# An antibody Fv against a response regulatory domain

A loop histidine, sharing a patch with a strand leucine and a helix phenylalanine, marked the site on the target, a response regulatory domain-containing protein from Pseudomonadota. All structures and binding outcomes described here were computed, and none was measured.

Target: MLKAVIVDGNAVSRSMLGTVLADGSYEVVGATHTSALGYGLAIKHRPHVICIAREQVEDGNNVVEQLRAELPKTLIFLVSGTLDAQAVQSAAARGVHGFIVKPFKADTVLKTIRNTVIAFVKKQQASAAKPD

Starting Fv: VH: EVQLVQSGAEVKKPGSSVKVSCKASGGILFYYIFSWVRQAPGQGLEWMGVIALAIDTTNYAQKFQGRVTITADESTSTAYMELSSLRSEDTAVYYCARSLVIGDDVTYWGQGTLVTVSS VL: NFMLTQPHSVSESPGKTVTISCTRSSGSISSGELQWYQQRPGSAPTTVIYEGSKRPSGVPDRFSGSIDSSSNSASLTISGLKTEDEADYYCQSRDSSLTYWVFGGGTKLTVL

Modelled complex:
């Protein structure tokens, strides 16, 4: 199973996403409410996927940059009730790989994660196939 | 922990085909990379090919291109390797091995399947 | 494509330390795709090191792995050798596309 960590200040959202991921055969190895605690869980468990609420992504602690430096194989998802083009572009520039919109629809969340994994791996394939 | 259980040993005649199965316990096969590796008596590990469903990719070592077919059935969590036009040099233990398309890529191995090709 | 080269055999006494090398012929060696396998006679391979230096659960801490980018090689180090460590050891890598696997030729470790 792919391992997941959830970081969201909202306890209801954290619990609902946990259920969606568990029902989708992800192992939720930790869930917490701050970026600092989320980083600690990520270092401890080395998850494949970490879902971080926008508020924790944008809290000034640079959690995305820390994760990209220390866990380059972990895929980072920003979770928000709203996503505008500027927020998406800003988060992607920081190294966020995918975006999950509230309220959670189970099939949409799981498809988003799957498509993000596929895109990530296909980028690796394109880089490896580059001719000399 | 992941367990890979392979089908039983087979004795085959030259010119025939063999199909070996590898059932993976638990988890989603979609994110798995299944590799097939053989080992002739007294020899090292020889990579045959790979299937990765998540990236819609099947790739074979050039030596086996045209003789090997690797498939997977997600509904039964089972991968398959079929080798055709068998010859005595194909006598080996055939292993399936599983890793992930992302992240932690610890490789897990099946118990091996002895295929003996003799006339 | 690239090759992984290992010494054919190494031997050492119980309680001592042995290091097995794995040199990549072209392109930079990367810990992220590098694994070490132990194969005892008559048995399937098992992973003793993954990602260049990490131990799966149940592997003793006397097994360690490292990468040396200047020599483009990986090393498996086994300290406090035991007779049960007598086995064949293989390094393995895959290309970054995840679709091509390369094995080293294998190293027979004899514990005398």
């Amino acid at each position: 199973m792919l391992k997941a960590v959830i970081v969201d200040g909202n306890a209801v959202s954290r619990s609902m996403l946990g259920t969606v991921l568990a029902d989708g055969s992800y192992e939720v190895v930790g869930a917490t409410h701050t970026s600092a605690l989320g980083y600690g869980l990520a270092i401890k468990h080395r998850p494949h996927v970490i879902c971080i609420a926008r508020e924790q992504v944008e809290d000034g602690n640079n959690v995305v940059e820390q994760l990209r430096a220390e866990l380059p194989k972990t895929l980072i998802f920003l979770v928000s009730g709203t996503l505008d083009a500027q927020a998406v572009q800003s988060a992607a520039a920081r190294g966020v790989h995918g975006f999950i919109v509230k309220p959670f629809k189970a099939d949409t969340v799981l498809k988003t994660i799957r498509n993000t994994v596929i895109a990530f791996v296909k980028k690796q394939q394109a880089s490896a196939a580059k001719p000399d | 922990e992941v367990q890979l259980v392979q089908s039983g040993a087979e004795v085959k005649k030259p010119g025939s085909s063999v199909k070996v199965s590898c059932k993976a316990s638990g988890g989603i096969l979609f994110y798995y990379i299944f590799s097939w590796v053989r080992q002739a008596p007294g020899q090292g590990l020889e990579w045959m090919g790979v299937i990765a469903l998540a990236i819609d990719t099947t790739n074979y070592a050039q030596k086996f291109q045209g003789r090997v077919t690797i498939t997977a059935d997600e509904s039964t969590s089972t991968a398959y390797m079929e080798l055709s036009s068998l010859r005595s040099e194909d006598t080996a233990v055939y292993y399936c091995a599983r890793s992930l398309v992302i992240g932690d890529d610890v490789t897990y191995w099946g118990q091996g399947t002895l295929v003996t090709v003799s006339s | 494509n690239f090759m992984l080269t290992q010494p054919h055999s190494v031997s050492e006494s119980p309680g001592k330390t042995v290091t097995i090398s794995c040199t990549r012929s072209s392109g930079s060696i990367s810990s992220g795709e590098l694994q070490w396998y132990q194969q005892r006679p008559g048995s399937a391979p098992t992973t003793v090191i993954y990602e260049g230096s990490k131990r799966p659960s149940g592997v003793p801490d006397r097994f360690s792995g490292s990468i040396d980018s200047s020599s483009n090689s990986a090393s498996l180090t086994i300290s406090g050798l035991k007779t049960e460590d007598e086995a064949d050891y293989y390094c393995q890598s895959r290309d970054s596309s995840l679709t091509y696997w390369v094995f080293g030729g294998g190293t027979k470790l004899t514990v005398l």

Residues are numbered sequentially along each chain, not by an antibody scheme. Each design was compared with its parent, the best design up to that point.

## Heavy-chain loops at the target's N-terminus and helix

In our computational screen, heavy-chain L100I was predicted to strengthen binding. In CDR-H3, leucine had rested against target Leu2 and His48, whereas isoleucine kept only Leu2. Elsewhere, heavy-chain Gly103 gained a backbone hydrogen bond with target Lys73, and heavy-chain Asp104 and Ile28 met target Arg46 and Leu2, respectively. The β-branched side chain may have helped by settling the loop. This design became the parent.

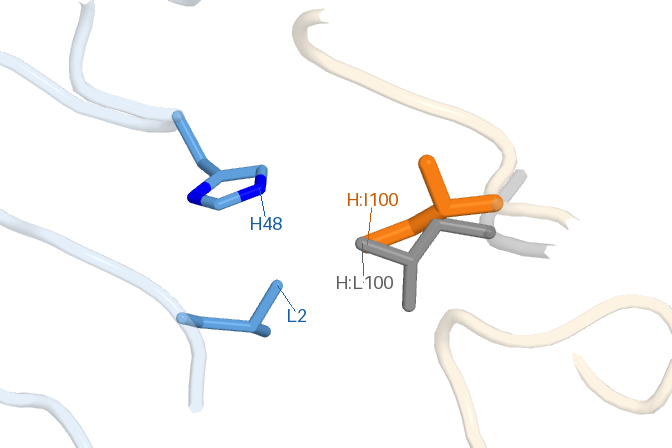
Heavy-chain L100I, with the old side chain in gray, the new one in orange, and target Leu2 and His48 in blue. Here and below, any dashes link polar atoms that lie close in one sampled model; the discussion ignores those that don't recur across predictions.

Heavy-chain L53V was modelled as favorable for binding the target and was carried forward. Neither residue at this CDR-H2 position held a lasting contact. Heavy-chain Phe30 picked up target Val117 and heavy-chain Ile55 picked up target Lys122, while heavy-chain Ile28 left target Leu2 and light-chain Ser97 lost a hydrogen bond to target Gln125. The smaller side chain probably acted indirectly, letting its neighbors approach the helix.

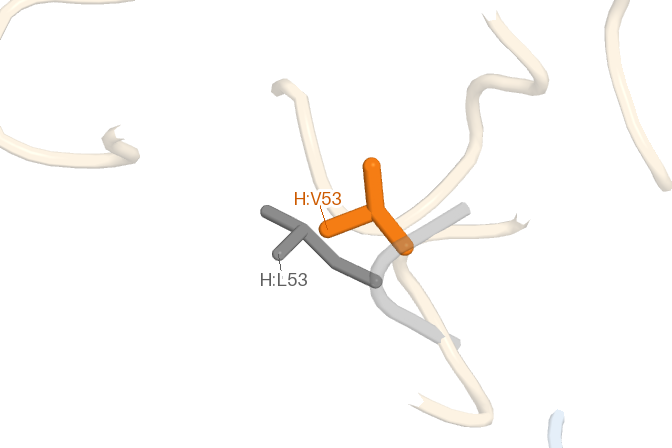
Heavy-chain L53V, with no target residue near enough to be drawn.

Set against the parent, the heavy-chain F30Y variant was far inferior in predicted binding and was dropped. The CDR-H1 phenylalanine had lain across target Arg114, Val117 and Ile118. Tyrosine added a hydrogen bond to the Arg114 backbone but lost Ile118, and heavy-chain Gly26 lost its backbone bond with target Met1. Accommodating the hydroxyl may have shifted the ring on this largely nonpolar surface.

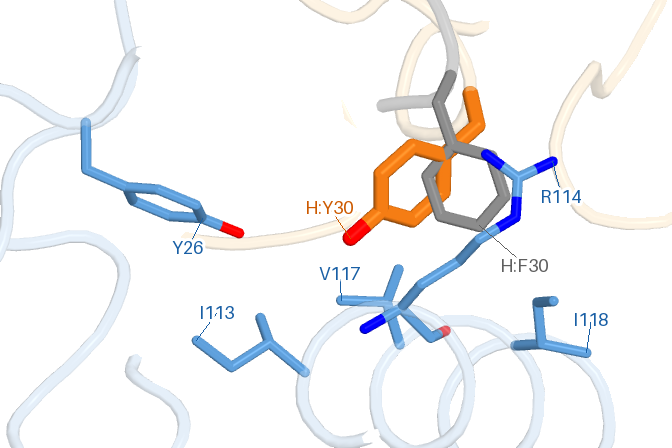
Heavy-chain F30Y among target Tyr26, Ile113, Arg114, Val117 and Ile118.

The computed effect of heavy-chain A52I on binding was favorable, and the mutation was kept. Alanine in this CDR-H2 position had made no consistent contact, while isoleucine grazed target Val121 and Gln125. The backbone of light-chain Ser96 also gained a hydrogen bond to target Gln124. The extra carbons may have filled a gap beside the helix, although such light contact is only a partial explanation.

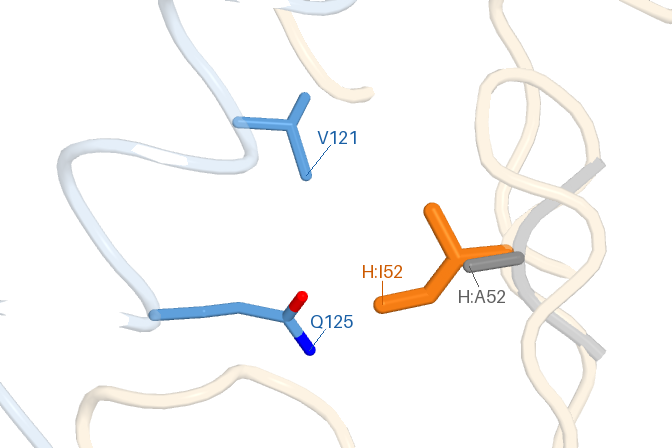
Heavy-chain A52I beside target Val121 and Gln125.

Heavy-chain A54F was predicted to weaken binding greatly, so the parent stood. This CDR-H2 alanine had only skimmed target Val117 and Ile118, and phenylalanine pressed against both, as well as Val121. However, heavy-chain Phe30 and Ile102 lost target Val117, and heavy-chain Ile55 lost target Val121. The ring appeared to win its contacts by displacing its neighbors.

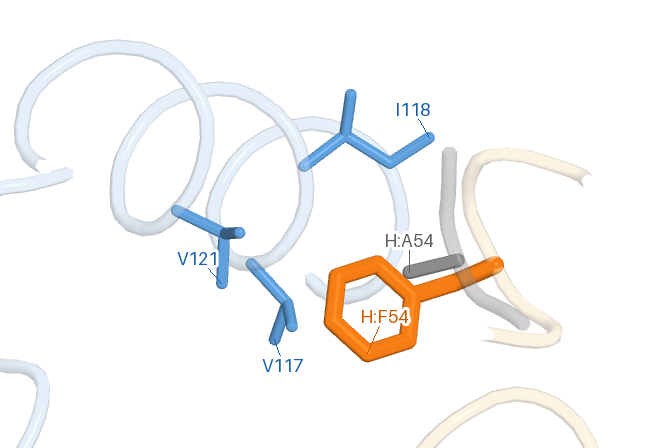
Heavy-chain A54F with target Val117, Ile118 and Val121.

## The light-chain rim

Light-chain S96G/T99S had essentially no modelled effect on binding and was not retained. In CDR-L3, Ser96 had made a backbone hydrogen bond to target Gln124 and leaned on target Ala128, whereas glycine merely brushed both. At position 99, serine turned threonine's faint contact with target Gln125 into a hydrogen bond. Loss and gain may have cancelled, but neither mutation was tested alone.

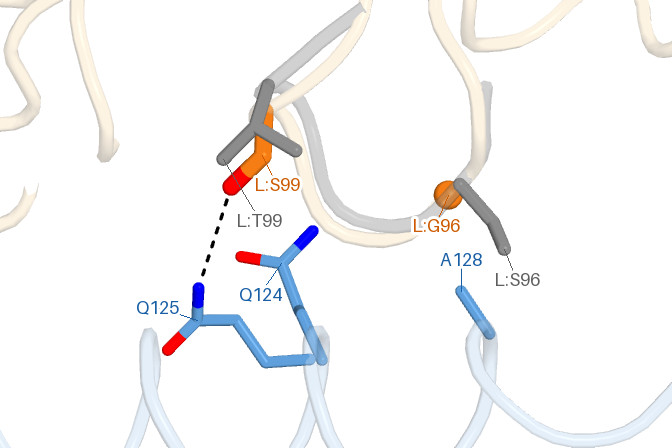
Light-chain S96G/T99S near target Gln124, Gln125 and Ala128.

The light-chain K54R variant was about level with the parent in predicted binding and was set aside. The CDR-L2 lysine had placed a positive charge near target Arg46. Arginine added direct contact with that residue, and light-chain Glu51 formed a salt bridge to it. The like charges remained close, however, which may have limited any benefit.

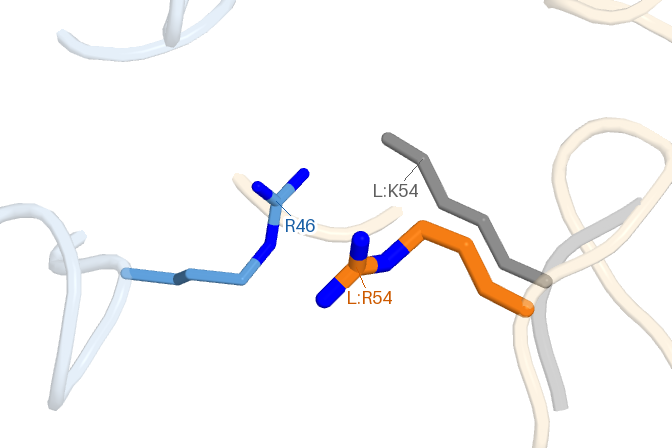
Light-chain K54R next to target Arg46.

## The heavy-chain core

The predicted effect of heavy-chain F30L/I52H on binding was strongly detrimental, and the pair was discarded. Leucine reached the same target residues as phenylalanine (Arg114, Val117 and Ile118), and histidine, like isoleucine, grazed target Val121 and Gln125. The losses lay elsewhere, as heavy-chain Ile28, Ile55 and Ile102 parted from target Ser25, Ile118 and Val117, respectively. A smaller side chain at 30, a more polar one at 52, or both could have loosened the fit.

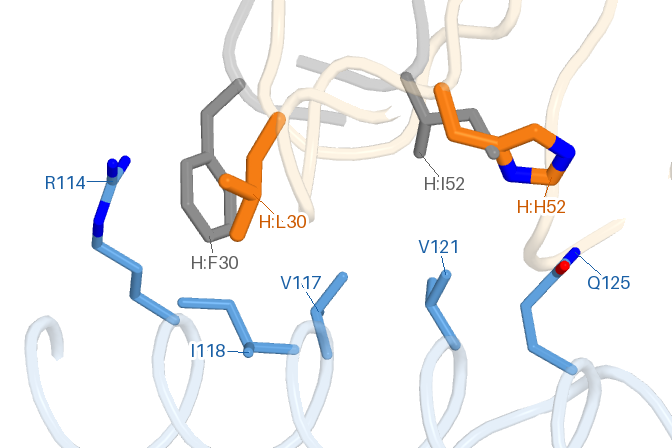
Heavy-chain F30L/I52H along target Arg114, Val117, Ile118, Val121 and Gln125.

In the screen, heavy-chain I102Y was predicted to weaken binding sharply and was not kept. This CDR-H3 isoleucine had nestled among target His48, Leu75, Val117 and Phe120. Tyrosine retained all four and hydrogen-bonded to target Tyr26. Other contacts appeared, including a salt bridge from light-chain Glu33 to target Lys73, while heavy-chain Gly26 lost its bond with target Met1. These changes did not explain so large a drop. The patch may simply have suited a compact aliphatic group better than a long ring with a polar tip.

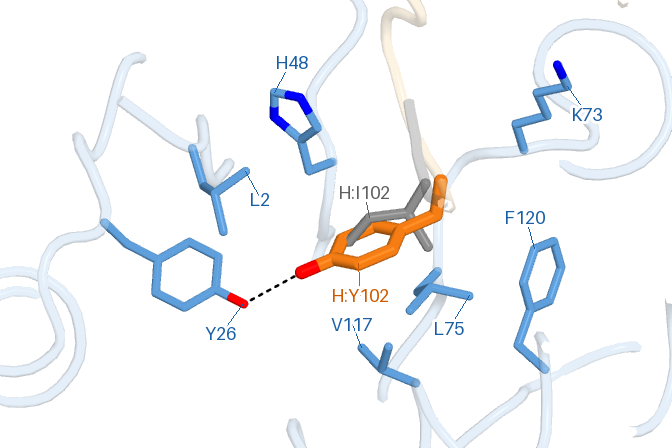
Heavy-chain I102Y amid target residues including Tyr26, His48, Leu75, Val117 and Phe120.

Heavy-chain Y31A/T57E was computed to be favorable for binding and became the parent. In CDR-H1, tyrosine had covered target Leu2 and Val117 and hydrogen-bonded to target Tyr26, whereas alanine scarcely reached Val117. In CDR-H2, glutamate formed a hydrogen bond to target Gln125, where threonine had made no stable contact. Heavy-chain Phe30 also lost target Ile118, and heavy-chain Ile102 lost target Val117. Glutamate's longer reach or relief of crowding at position 31 may have outweighed the losses, but neither mutation could be credited alone.

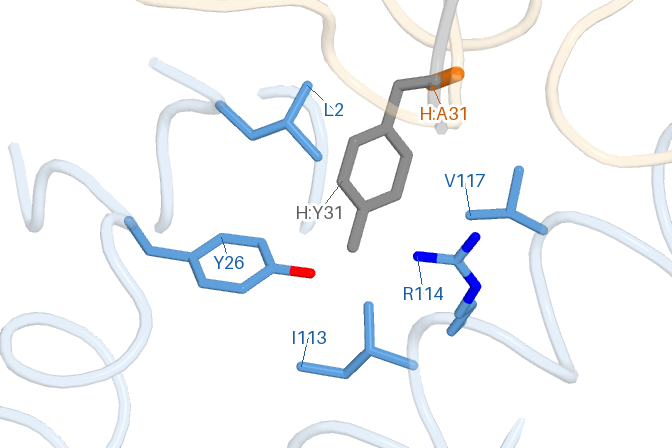
Heavy-chain Y31A with target Leu2, Tyr26, Ile113, Arg114 and Val117.

Heavy-chain A54F, set against this new parent, was far inferior in modelled binding and was rejected. Alanine had just brushed target Ile118, while phenylalanine covered Val117, Ile118 and Val121. Heavy-chain Ile102 regained target Val117, but heavy-chain Ile55 lost target Lys122 and light-chain Ser96 lost target Ala128. The same result in two backgrounds suggested too little room for a ring.

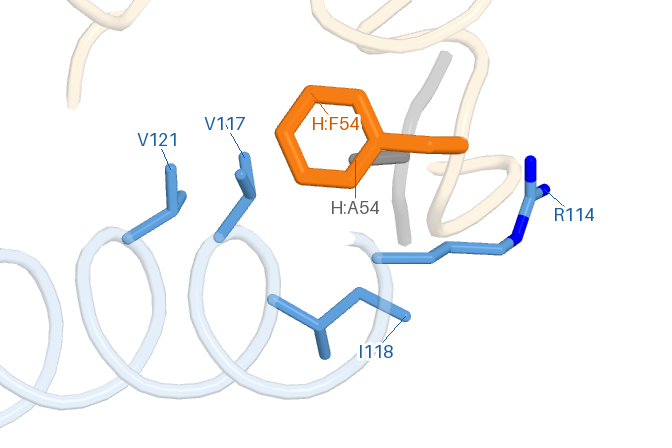
Heavy-chain A54F facing target Arg114, Val117, Ile118 and Val121.

The expected effect of heavy-chain G103Q on binding was severely detrimental, and glycine stayed. Glutamine preserved glycine's backbone bond from CDR-H3 to target Lys73, added hydrogen bonds to target Arg46, His48 and Thr74, and lay against both of those target loops. Heavy-chain Asp104, however, lost its packing and salt bridge with target Arg46. The new neutral contacts apparently could not replace that charge pair, and the loop may also have needed glycine's flexibility.

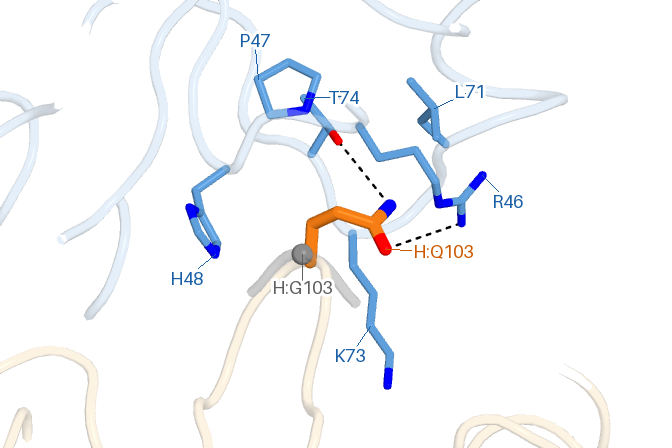
Heavy-chain G103Q among target Arg46, Pro47, His48, Leu71, Lys73 and Thr74.

## Light-chain loops by the target's tail

Light-chain D95L was predicted to leave binding about unchanged and was not adopted. Neither aspartate nor leucine at this CDR-L3 position engaged the target consistently, which probably explains why removing the charge mattered little. Neighboring light-chain Ser96 lost its contact with target Ala128 at no evident cost.

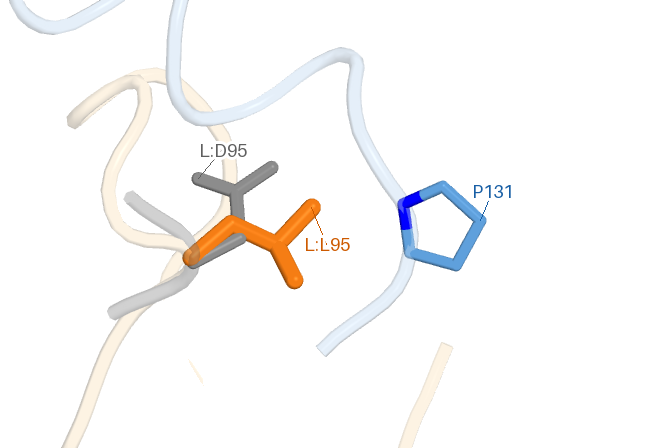
Light-chain D95L near target Pro131.

For light-chain S26K, the model showed no clear effect on binding, and the parent remained. The CDR-L1 serine had lightly touched target Asp132. Lysine could in principle have paired with that acid but made no lasting contact, perhaps because the end of the target chain was mobile.

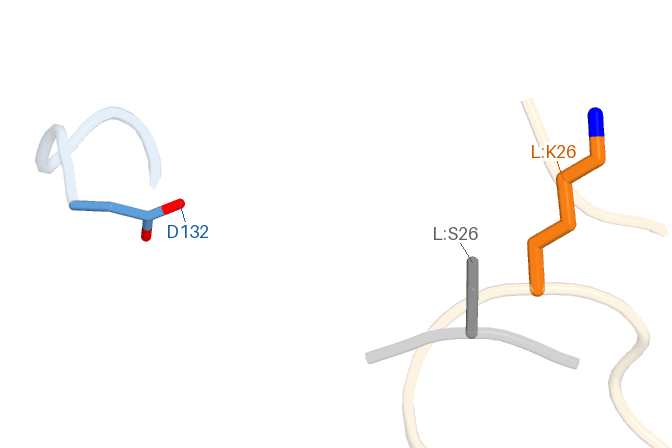
Light-chain S26K near target Asp132.

Compared with the parent, the light-chain S97E variant was nearly indistinguishable in predicted binding and was left out. Glutamate kept the CDR-L3 serine's hydrogen bond to target Gln125 and added contact with target Ala128. That bond came from the binder's backbone, and the new charge found no partner, so the side chain probably counted for little.

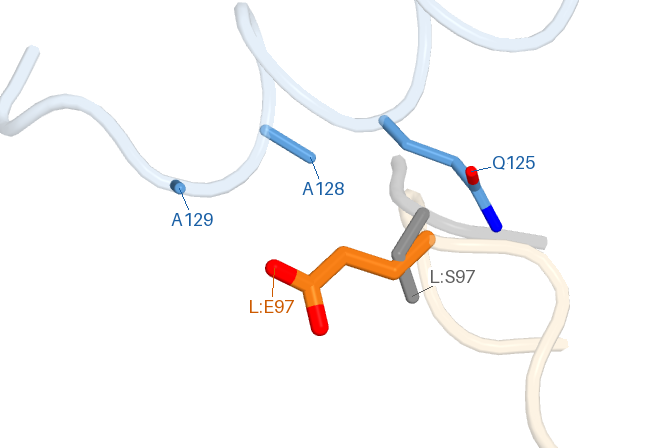
Light-chain S97E beside target Gln125, Ala128 and Ala129.

## The whole interface

The best design carried heavy-chain Y31A/A52I/L53V/T57E/L100I with an unchanged light chain. Its predicted binding was far better than that of the starting Fv, and its interface was modelled with confidence.

Final Fv: VH: EVQLVQSGAEVKKPGSSVKVSCKASGGILFAYIFSWVRQAPGQGLEWMGVIIVAIDETNYAQKFQGRVTITADESTSTAYMELSSLRSEDTAVYYCARSIVIGDDVTYWGQGTLVTVSS VL: NFMLTQPHSVSESPGKTVTISCTRSSGSISSGELQWYQQRPGSAPTTVIYEGSKRPSGVPDRFSGSIDSSSNSASLTISGLKTEDEADYYCQSRDSSLTYWVFGGGTKLTVL

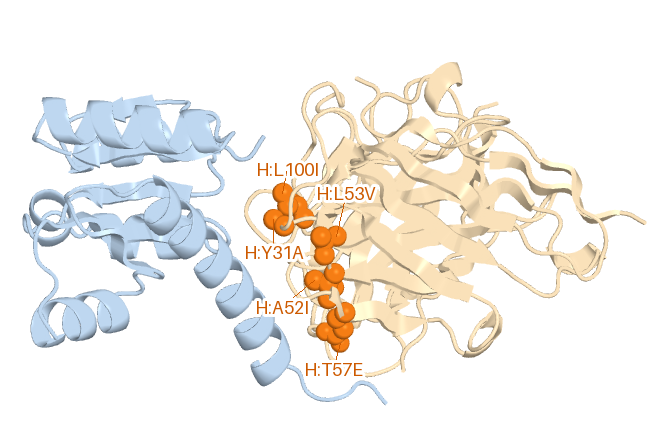
The final complex, with the target in pale blue, the binder in pale orange, and side chains that differ from the start as orange spheres.

The predictions favored a closely fitted, nonpolar heavy-chain core. Heavy-chain Ile102 sat on target His48, Leu75 and Phe120, while heavy-chain Phe30, Ile55 and Val101 lined the target helix from Arg114 to Lys122. Compact, β-branched side chains were preferred at heavy-chain positions 52, 53 and 100, and small residues at 54 and 103.

Around that core, the favored design used acids. Heavy-chain Glu74, Asp104 and Asp105 paired with target Arg114, Arg46 and Lys73, respectively, and heavy-chain Glu57, introduced together with Ala31, reached target Gln125. The light chain supplied hydrogen bonds to target Gln124 and Gln125, but the mutations tried on that chain made little predicted difference.

The predictions argued against tyrosine at heavy-chain 30 or 102, phenylalanine at 54, glutamine at 103, and the F30L/I52H pair. They favored preserving the fit of neighboring residues over adding contacts through a bulkier side chain in the core.